# Reading an Interface Change by Change: A Minibinder Against Pyridoxamine 5'-Phosphate Oxidase

The target is pyridoxamine 5'-phosphate oxidase from Streptomyces, an enzyme that helps make the active form of vitamin B6. Every structure and every outcome below was computed by a model; none was measured in a laboratory.

Target sequence: MLENDAFRILDRQECLRLLAEVPVGRVVYTQQALPAVLPVDFSLDGDASVLLHTSAGSDLVRAVDGVVVAFEADEFTAATRSGWSVIVTGRASVVTDAAEHERLSRTGPRSWTPVRDGVFVRIESELVTGREITGARTTR

Starting binder sequence: SLYDKIKGMSVEELVDFMKAEIDEALGDDEDDEELKEEYKKLLFKWAKELKNNIKQFIEVVIIMYYVLYN

Computed backbone of the complex, before any changes:
């Protein structure tokens, strides 16, 4: 049984700071009424949204424009059995404005595979939830 | 599956379902109560926005359920 004090609920500001420390997360969206999970590069655009950079032909682009999705990122250290997990939930949209696309291309997310023909997907941070996990059983 | 359980529900039934799941999944201390209220506010917001699009609201419930339990 997990100890109750092994999980600490994080506030919004803690969650956003933690998201800035990792370059990859996963988008959770619906596909045929089931959750689907896709690893993605991301960054934060200001304090209000998660920004993804992906190819225009991807399943992600077709599935998420205008719908509510989740985005999850985490970092766990197996040796200490500790880390954190953050989920951002909100409406996703494909960036179609040419000026905004250009701005994001110049200042946008670090990407594992930067692509000139890519598109940006924005997820509004309507709900930000996070947990910190500690290996409390090893402390003396 | 979750979809099989909820696919025939009205918006009002879906809201009641998710309110119960939020209360069950989270504890009762001050931080948990604040988080419950945050979940419920967003649930109500999306229910209002999507009350004429039940299919899309069911998808929202699927995502919220995933978030709540993961």
């Amino acid at each position: 049984m997990l100890e109750n004090d092994a999980f600490r609920i994080l506030d919004r500001q803690e969650c956003l700071r933690l998201l800035a420390e990792v370059p990859v997360g996963r988008v959770v969206y619906t596909q045929q009424a089931l959750p689907a999970v896709l690893p993605v590069d991301f960054s934060l655009d200001g304090d209000a949204s998660v920004l993804l950079h992906t190819s225009a032909g991807s399943d992600l682009v077709r599935a998420v424009d205008g719908v509510v999705v989740a985005f999850e990122a985490d970092e766990f250290t197996a040796a200490t059995r500790s880390g954190w997990s953050v989920i951002v939930t909100g409406r996703a949209s494909v960036v179609t404005d040419a000026a905004e696309h250009e701005r994001l291309s110049r200042t946008g997310p670090r990407s594992w595979t930067p692509v000139r023909d890519g598109v940006f997907v924005r997820i509004e941070s309507e709900l930000v939830t996070g947990r910190e996990i500690t290996g409390a059983r090893t402390t003396r | 599956s979750l979809y099989d359980k909820i696919k025939g529900m009205s918006v009002e039934e879906l809201v009641d379902f998710m309110k119960a799941e939020i209360d069950e999944a989270l504890g009762d201390d001050e931080d948990d109560e604040e988080l419950k209220e945050e979940y419920k506010k967003l649930l109500f917001k999306w229910a209002k926005e999507l009350k004429n699009n039940i299919k899309q609201f069911i998808e929202v419930v699927i995502i919220m359920y995933y978030v709540l339990y993961n």

## The starting design and how it sits

The binder is a 70-residue bundle of helices. It lies mostly against strands of the target, and helices 3 and 4 supply nearly all the contacts.

On helix 4, I63 sits among the target's V28, Y29, T30 and V69. Its neighbors I62 and E59 reach T30, I62 also meets A33, V60 meets V68, Y66 covers V28 and P35, and V67 rests on I87. On helix 3, E38, Y39 and L42 gather around the target's L127, while W46 lies over V68, T89 and E126. Two salt bridges flank this patch: binder K45 with target E126, and binder E49 with target R91. At the edges, Y3 of helix 1 touches A33, and the backbone of N70 hydrogen-bonds to R131.

Each round below tested changes on the working design, the best version so far. Try predicting each result before reading on.

## Y3F + D31L

Y3 on helix 1 packed against the target's A33. D31, at the start of helix 3, had no steady partner.

Y3F + D31L was predicted to render the binder neither more nor less potent, to within a small margin, and the working design was kept. F3 still packed on A33, and L31 gained a contact with the target's I9. Tyrosine and phenylalanine share an aromatic ring, so the hydroxyl at position 3 probably matters little here.

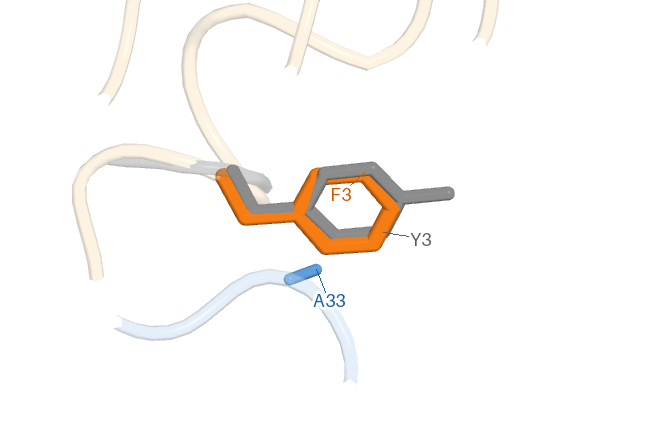
Close-up of Y3F beside the target's A33, with the old side chain gray, the new one orange and the target's residues blue. Here and below, any dashes link polar atoms that lie close in one sampled model; the text counts only contacts that most of the models share.

## L42M + I63F

L42 on helix 3 packed on the target's E126 and L127. I63 on helix 4 touched V28, Y29, T30 and V69.

Predicted binding affinity following L42M + I63F turned out far lower, so neither change was carried forward. The model could not settle on a convincing placement for the variant, which leaves no new contacts to read. Phenylalanine is bulkier than isoleucine and may not have fitted at position 63, but the pair does not show which change did the harm.

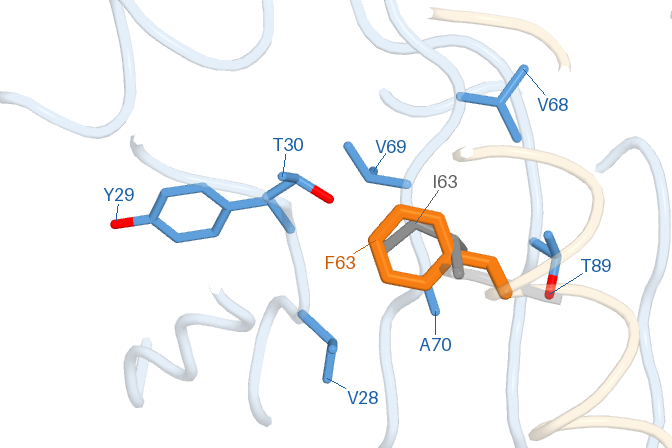
Close-up of I63F, with the target's V28, Y29, T30, V68, V69, A70 and T89.

## Q56S + E59N

Both residues lie on helix 4. Q56 only grazed the target's G66 and V67, while E59 packed on T30.

When Q56S + E59N was introduced into the working design, predicted binding held about steady, and the working design stayed as it was. S56 had no steady contact. N59 kept its packing on T30 and added a hydrogen bond to it; W46 gained a hydrogen bond to E126, while N70 lost its backbone bond to R131. Asparagine is polar, as glutamate is, which may be why it was tolerated beside T30.

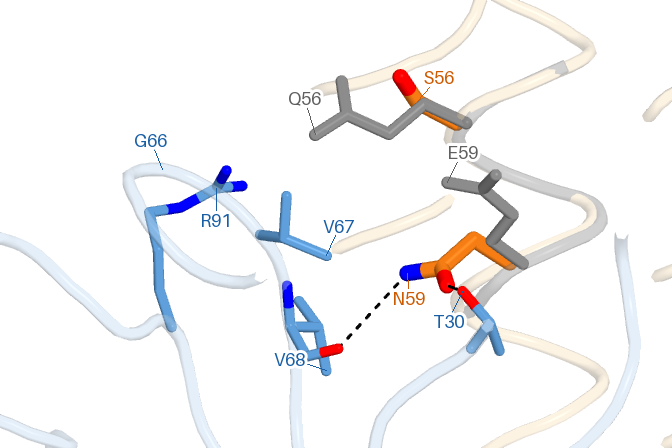
Close-up of E59N and Q56S, with the target's T30, G66, V67, V68 and R91.

## L35F + E59F

L35 on helix 3 made slight contact with the target's I9 and T129. E59 again packed on T30.

Two changes were made to the binder, L35F and E59F, and the predicted outcome was a steep decline. The working design was retained. No trustworthy pose emerged, so the contacts cannot explain the loss. One possibility is that a large, nonpolar ring suits position 59 poorly, though L35F could equally be responsible.

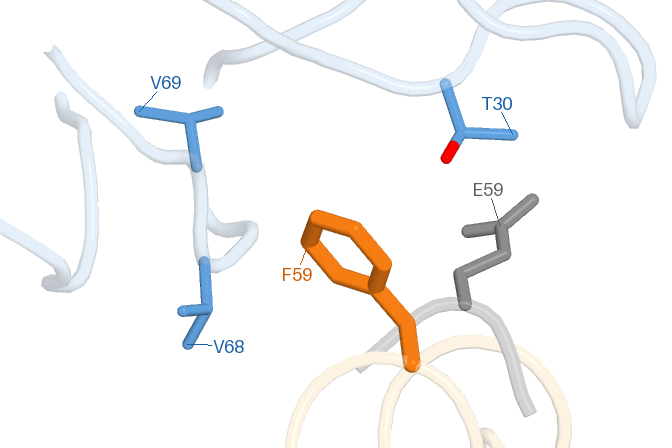
Close-up of E59F, with the target's T30, V68 and V69.

## D32F + I63Q

D32, near the start of helix 3, brushed the target's I9. I63 held its place among V28, Y29, T30 and V69.

Basically, D32F + I63Q pushed predicted binding sharply downward, and both changes were dropped. Once more the model gave no placement worth trusting. Glutamine is polar where isoleucine is greasy, a likely handicap beside valines, but D32F came along with it and its share is unknown.

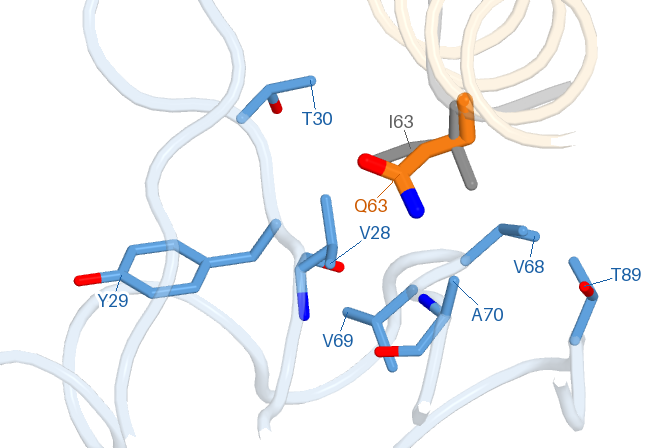
Close-up of I63Q, laid onto the earlier design's pose, with the target's V28, Y29, T30, V68, V69, A70 and T89.

## D32W + Y39L

D32 grazed the target's I9, and Y39 on helix 3 packed on L127 and T129.

D32W + Y39L was predicted to render the binder less potent, and the working design did not change. W32 now packed on I9, but L39 kept only L127 and lost T129, and the N70 backbone bond to R131 disappeared. Leucine is smaller than tyrosine and has no ring, which may explain the missing contact at position 39.

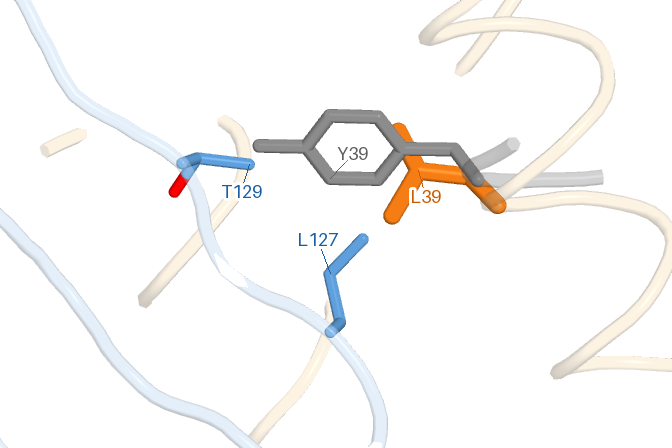
Close-up of Y39L, with the target's L127 and T129.

## E49K + I63T

E49 on helix 3 formed a salt bridge with the target's R91. I63 packed on V28, Y29, T30 and V69.

Predicted affinity following E49K + I63T turned out far lower, and the pair was set aside. K49 placed a positive charge close to the positive R91, and T63 kept only V69. New contacts from L42 to T89 and from W46 to E126 did not make up for this. Swapping attraction for repulsion at R91 probably hurt, as may the smaller, more polar threonine; the two effects cannot be separated.

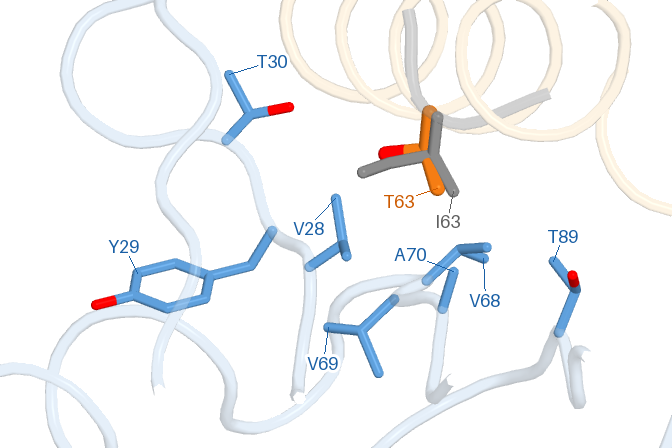
Close-up of I63T, with the target's V28, Y29, T30, V68, V69, A70 and T89.

## E38Q + L50E

E38 on helix 3 packed on the target's L127. L50, farther along the same helix, had no steady contact.

When E38Q + L50E was introduced into the working design, predicted binding improved, and both changes were carried forward. E50 formed a salt bridge with the target's R91, joining the one from E49. Q38 touched L127 only lightly, W46 gained a hydrogen bond to E126, and E59 gained one to T30. The added attraction between opposite charges at R91 is a plausible reason, although E38Q was never tested apart from it.

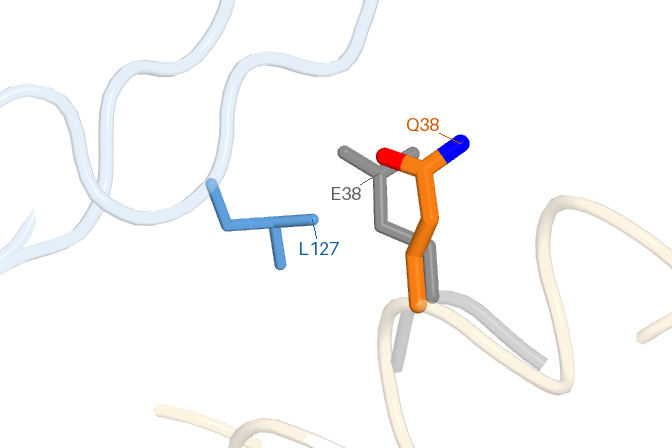
Close-up of E38Q beside the target's L127.

## E50V + Y66Q

In the new working design, E50 held its salt bridge with the target's R91, and Y66 on helix 4 packed on V28.

Two changes were made to the binder, E50V and Y66Q, and the predicted outcome was a severe decline. The working design stood. V50 had no steady contact, Q66 merely skimmed P35, and E49 now lay near the like-charged E126. Valine cannot form a salt bridge and glutamine has no aromatic ring, so both sites probably lost something useful.

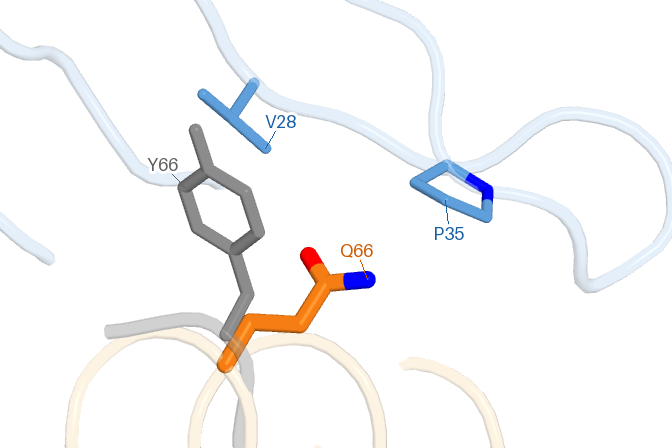
Close-up of Y66Q, with the target's V28 and P35.

## Y66V + V67I

These neighbors sit on helix 4. Y66 packed on the target's V28, and V67 on I87 and T89.

Basically, Y66V + V67I pushed predicted binding downward, and neither was kept. V66 packed on P35 instead of V28, while I67 held both of its predecessor's contacts. Valine is much smaller than tyrosine and may cover less of the surface, but the contacts do not rule out a cost from V67I.

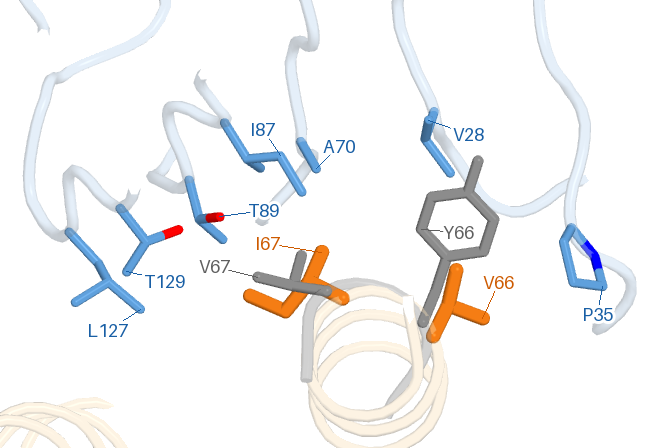
Close-up of V67I and Y66V, with the target's V28, P35, A70, I87, T89, L127 and T129.

## E50W + I62T

E50 bridged to the target's R91. I62 on helix 4 packed on T30 and A33.

E50W + I62T was predicted to render the binder less potent, and the working design was kept. W50 packed on V68 and R91 but could not replace the salt bridge, and T62 had no steady contact. E59 gained a hydrogen bond to the backbone of A33, while Y66 lost V28. The missing charge pair and the smaller, more polar side chain at position 62 may both have contributed.

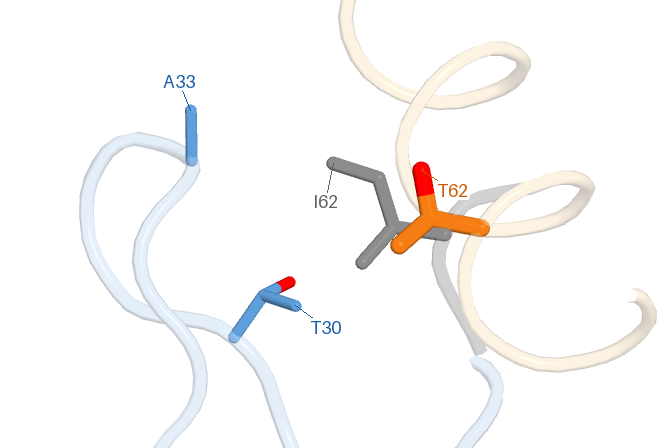
Close-up of I62T, with the target's T30 and A33.

## L35M + E59S

L35 brushed the target's T129. E59 packed on T30 and hydrogen-bonded to it.

Predicted affinity following L35M + E59S turned out roughly unchanged, so the working design carried on. M35 packed on T129 more firmly, and S59 preserved both kinds of contact with T30. Serine is small but polar, which seems to be enough to keep the hydrogen bond.

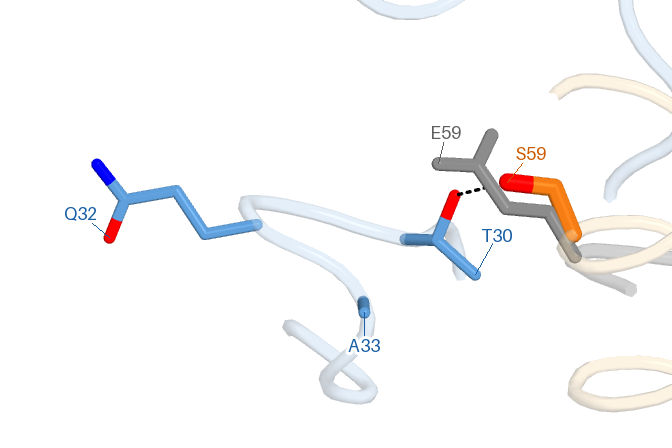
Close-up of E59S, with the target's T30, Q32 and A33.

## W46Y + Q56W

W46 on helix 3 packed on the target's V68, T89 and E126 and hydrogen-bonded to E126. Q56 on helix 4 lightly touched G66 and V67.

When W46Y + Q56W was introduced into the working design, predicted binding held about steady, and neither change was adopted. Y46 kept V68 and E126, including the hydrogen bond, but lost T89. W56 packed on V68 and R91 and hydrogen-bonded to the backbone of G66. I63 gained V68, and V67 lost T89. Tyrosine is aromatic and polar-tipped, so it may stand in for most of tryptophan's role, perhaps helped by the contacts of W56.

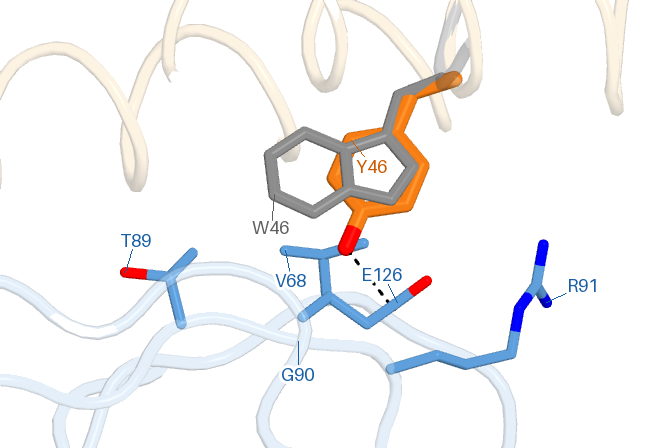
Close-up of W46Y, with the target's V68, T89, G90, R91 and E126.

## I62Y + I63N

These adjacent residues on helix 4 packed on the target's T30 and A33 (I62) and on V28, Y29, T30 and V69 (I63).

Two changes were made to the binder, I62Y and I63N, and the predicted outcome was a heavy decline. The working design remained in place. The model found no reliable pose. Polar asparagine is a poor match for a largely greasy setting, and bulky tyrosine may have added to the trouble, but the two were not separated.

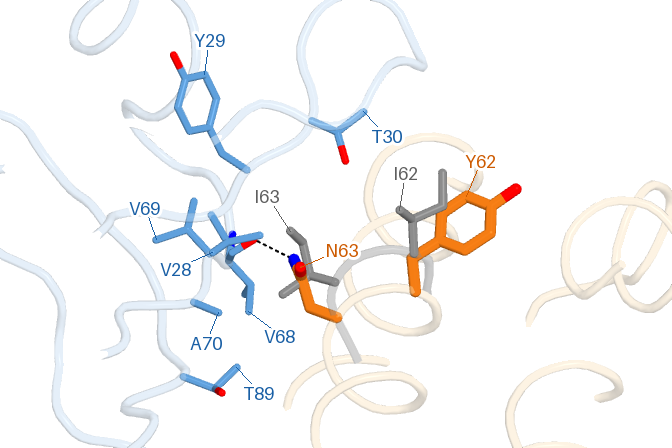
Close-up of I63N and I62Y, with the target's V28, Y29, T30, V68, V69, A70 and T89.

## Y39I + V67I

Y39 on helix 3 packed on the target's L127 and T129. V67 on helix 4 packed on I87 and T89.

Basically, Y39I + V67I pushed predicted binding far downward, and both changes were discarded. I39 kept L127 but lost T129, and I67 kept I87 but lost T89; Q38 now packed on L127. Losing tyrosine's ring probably mattered, though such modest contact losses do not fully account for so large a drop.

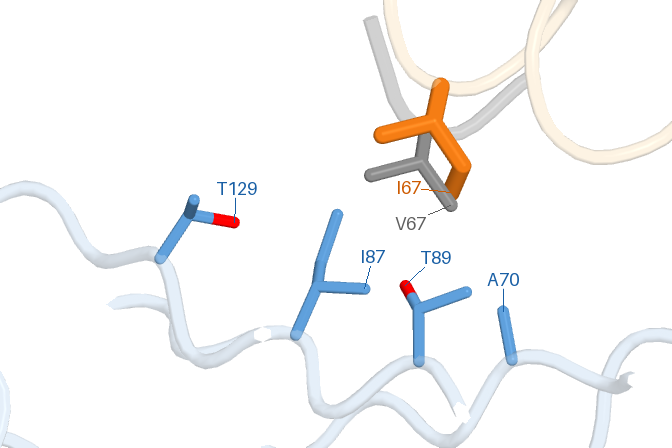
Close-up of V67I, with the target's A70, I87, T89 and T129.

## L35Y + Q38R

Both residues are on helix 3, where L35 grazed the target's T129 and Q38 grazed L127.

L35Y + Q38R was predicted to render the binder less potent, and the working design went on unaltered. Y35 packed on T129, but R38 came close to the target's R12. Two positive charges repel, which may have outweighed the new packing.

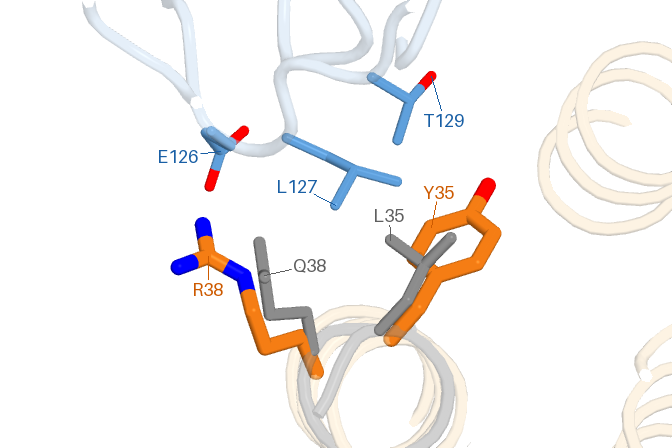
Close-up of Q38R and L35Y, with the target's E126, L127 and T129.

## Q38R + K45M

Q38 lightly touched the target's L127. K45, also on helix 3, formed a salt bridge with E126.

Predicted affinity following Q38R + K45M turned out lower, and the pair was rejected. R38 only skimmed L127 and V128, M45 barely reached E126, and V67 lost T89. Methionine carries no charge, so the loss of the salt bridge is a likely cause, with Q38R a possible second.

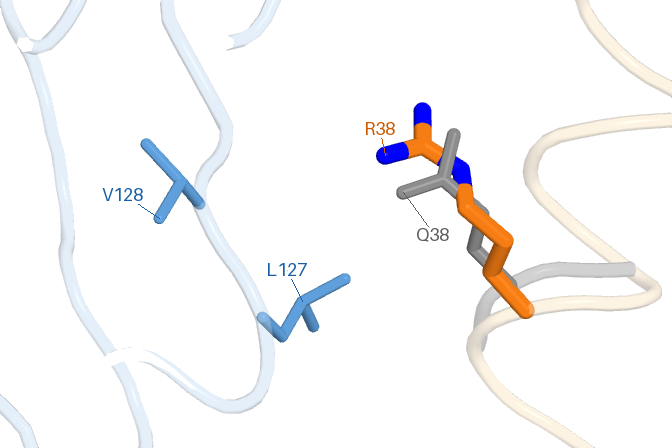
Close-up of Q38R, with the target's L127 and V128.

## L42I + E59D

L42 packed on the target's E126 and L127. E59 packed on T30 and hydrogen-bonded to it.

When L42I + E59D was introduced into the working design, predicted binding improved, and both changes were carried forward. I42 and D59 kept the contacts of the residues they replaced. Elsewhere, E49 came near the like-charged E126 and V67 lost T89. Both substitutions are conservative, which fits the preserved contacts, but the contacts do not explain the gain.

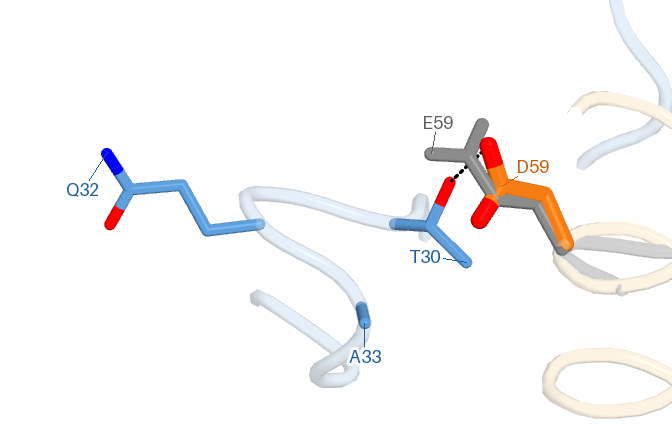
Close-up of E59D, with the target's T30, Q32 and A33.

## E50R + Y66R

E50 held its salt bridge with the target's R91, and Y66 packed on V28 and P35.

Two changes were made to the binder, E50R and Y66R, and the predicted outcome was a large decline. The working design was left alone. The binder shifted on the surface: R50 only grazed V68 and R66 had no steady contact. Y3 lost A33, I42 lost L127 and W46 lost its packing on E126, while Q38 gained L127 and the backbone of V128, and I63 gained V68. Arginine at position 50 cannot pair with a positive R91, which may be part of the reason.

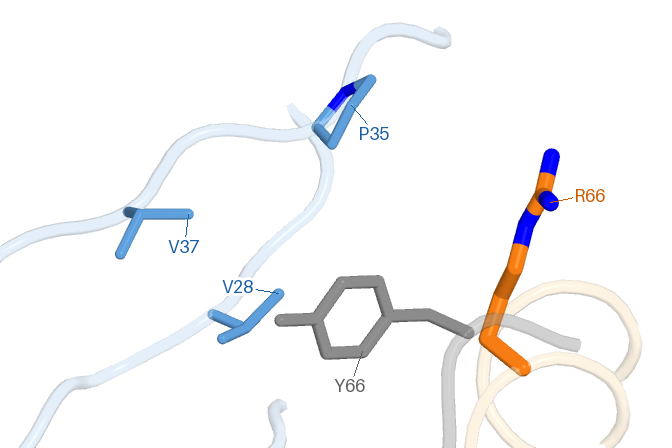
Close-up of Y66R, with the target's V28, P35 and V37.

## The final design

The best design overall carries E38Q, L42I, L50E and E59D, and it is predicted to bind far better than the starting design.

Final binder sequence: SLYDKIKGMSVEELVDFMKAEIDEALGDDEDDEELKEQYKKILFKWAKEEKNNIKQFIDVVIIMYYVLYN

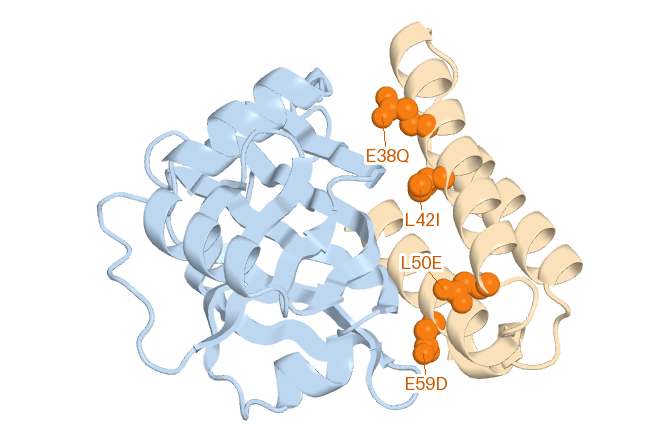
The whole final complex, with the target pale blue, the binder pale orange and the side chains that differ from the start shown as orange spheres.

## What this target wants from a binder

The predictions favor a greasy center with charges matched around it. Position 63 gives the most consistent signal: isoleucine sits among V28, Y29, T30 and V69, and every round that replaced it, whether with phenylalanine, glutamine, threonine or asparagine, fell far behind. Each had a partner change, so the case is strong but not isolated. Isoleucine also looks best at 62.

Aromatic side chains are favored at 39, near L127 and T129, and at 66, near V28 and P35; no replacement tried at either held its ground. Position 46 seems more flexible, since tyrosine served about as well as tryptophan when Q56W accompanied it. Position 3 appears to need only a ring against A33.

Charge should complement the target. Acids at 49 and 50 face R91, and a lysine at 45 faces E126. Rounds that removed or reversed these charges all lost, though always with a second change present. Arginine at 38 also appeared only in losing pairs.

Position 59 favors a small or medium polar residue beside T30: asparagine and serine held level, and aspartate was part of a gain. Isoleucine at 42 shared that gain, so its own worth is unsettled.

What to avoid, then, is polarity or extra bulk at 63, positive charge near R91, and the loss of the rings at 39 and 66. Added contacts alone are no guarantee either: new packing on I9 from positions 31 and 32 never came with a predicted improvement.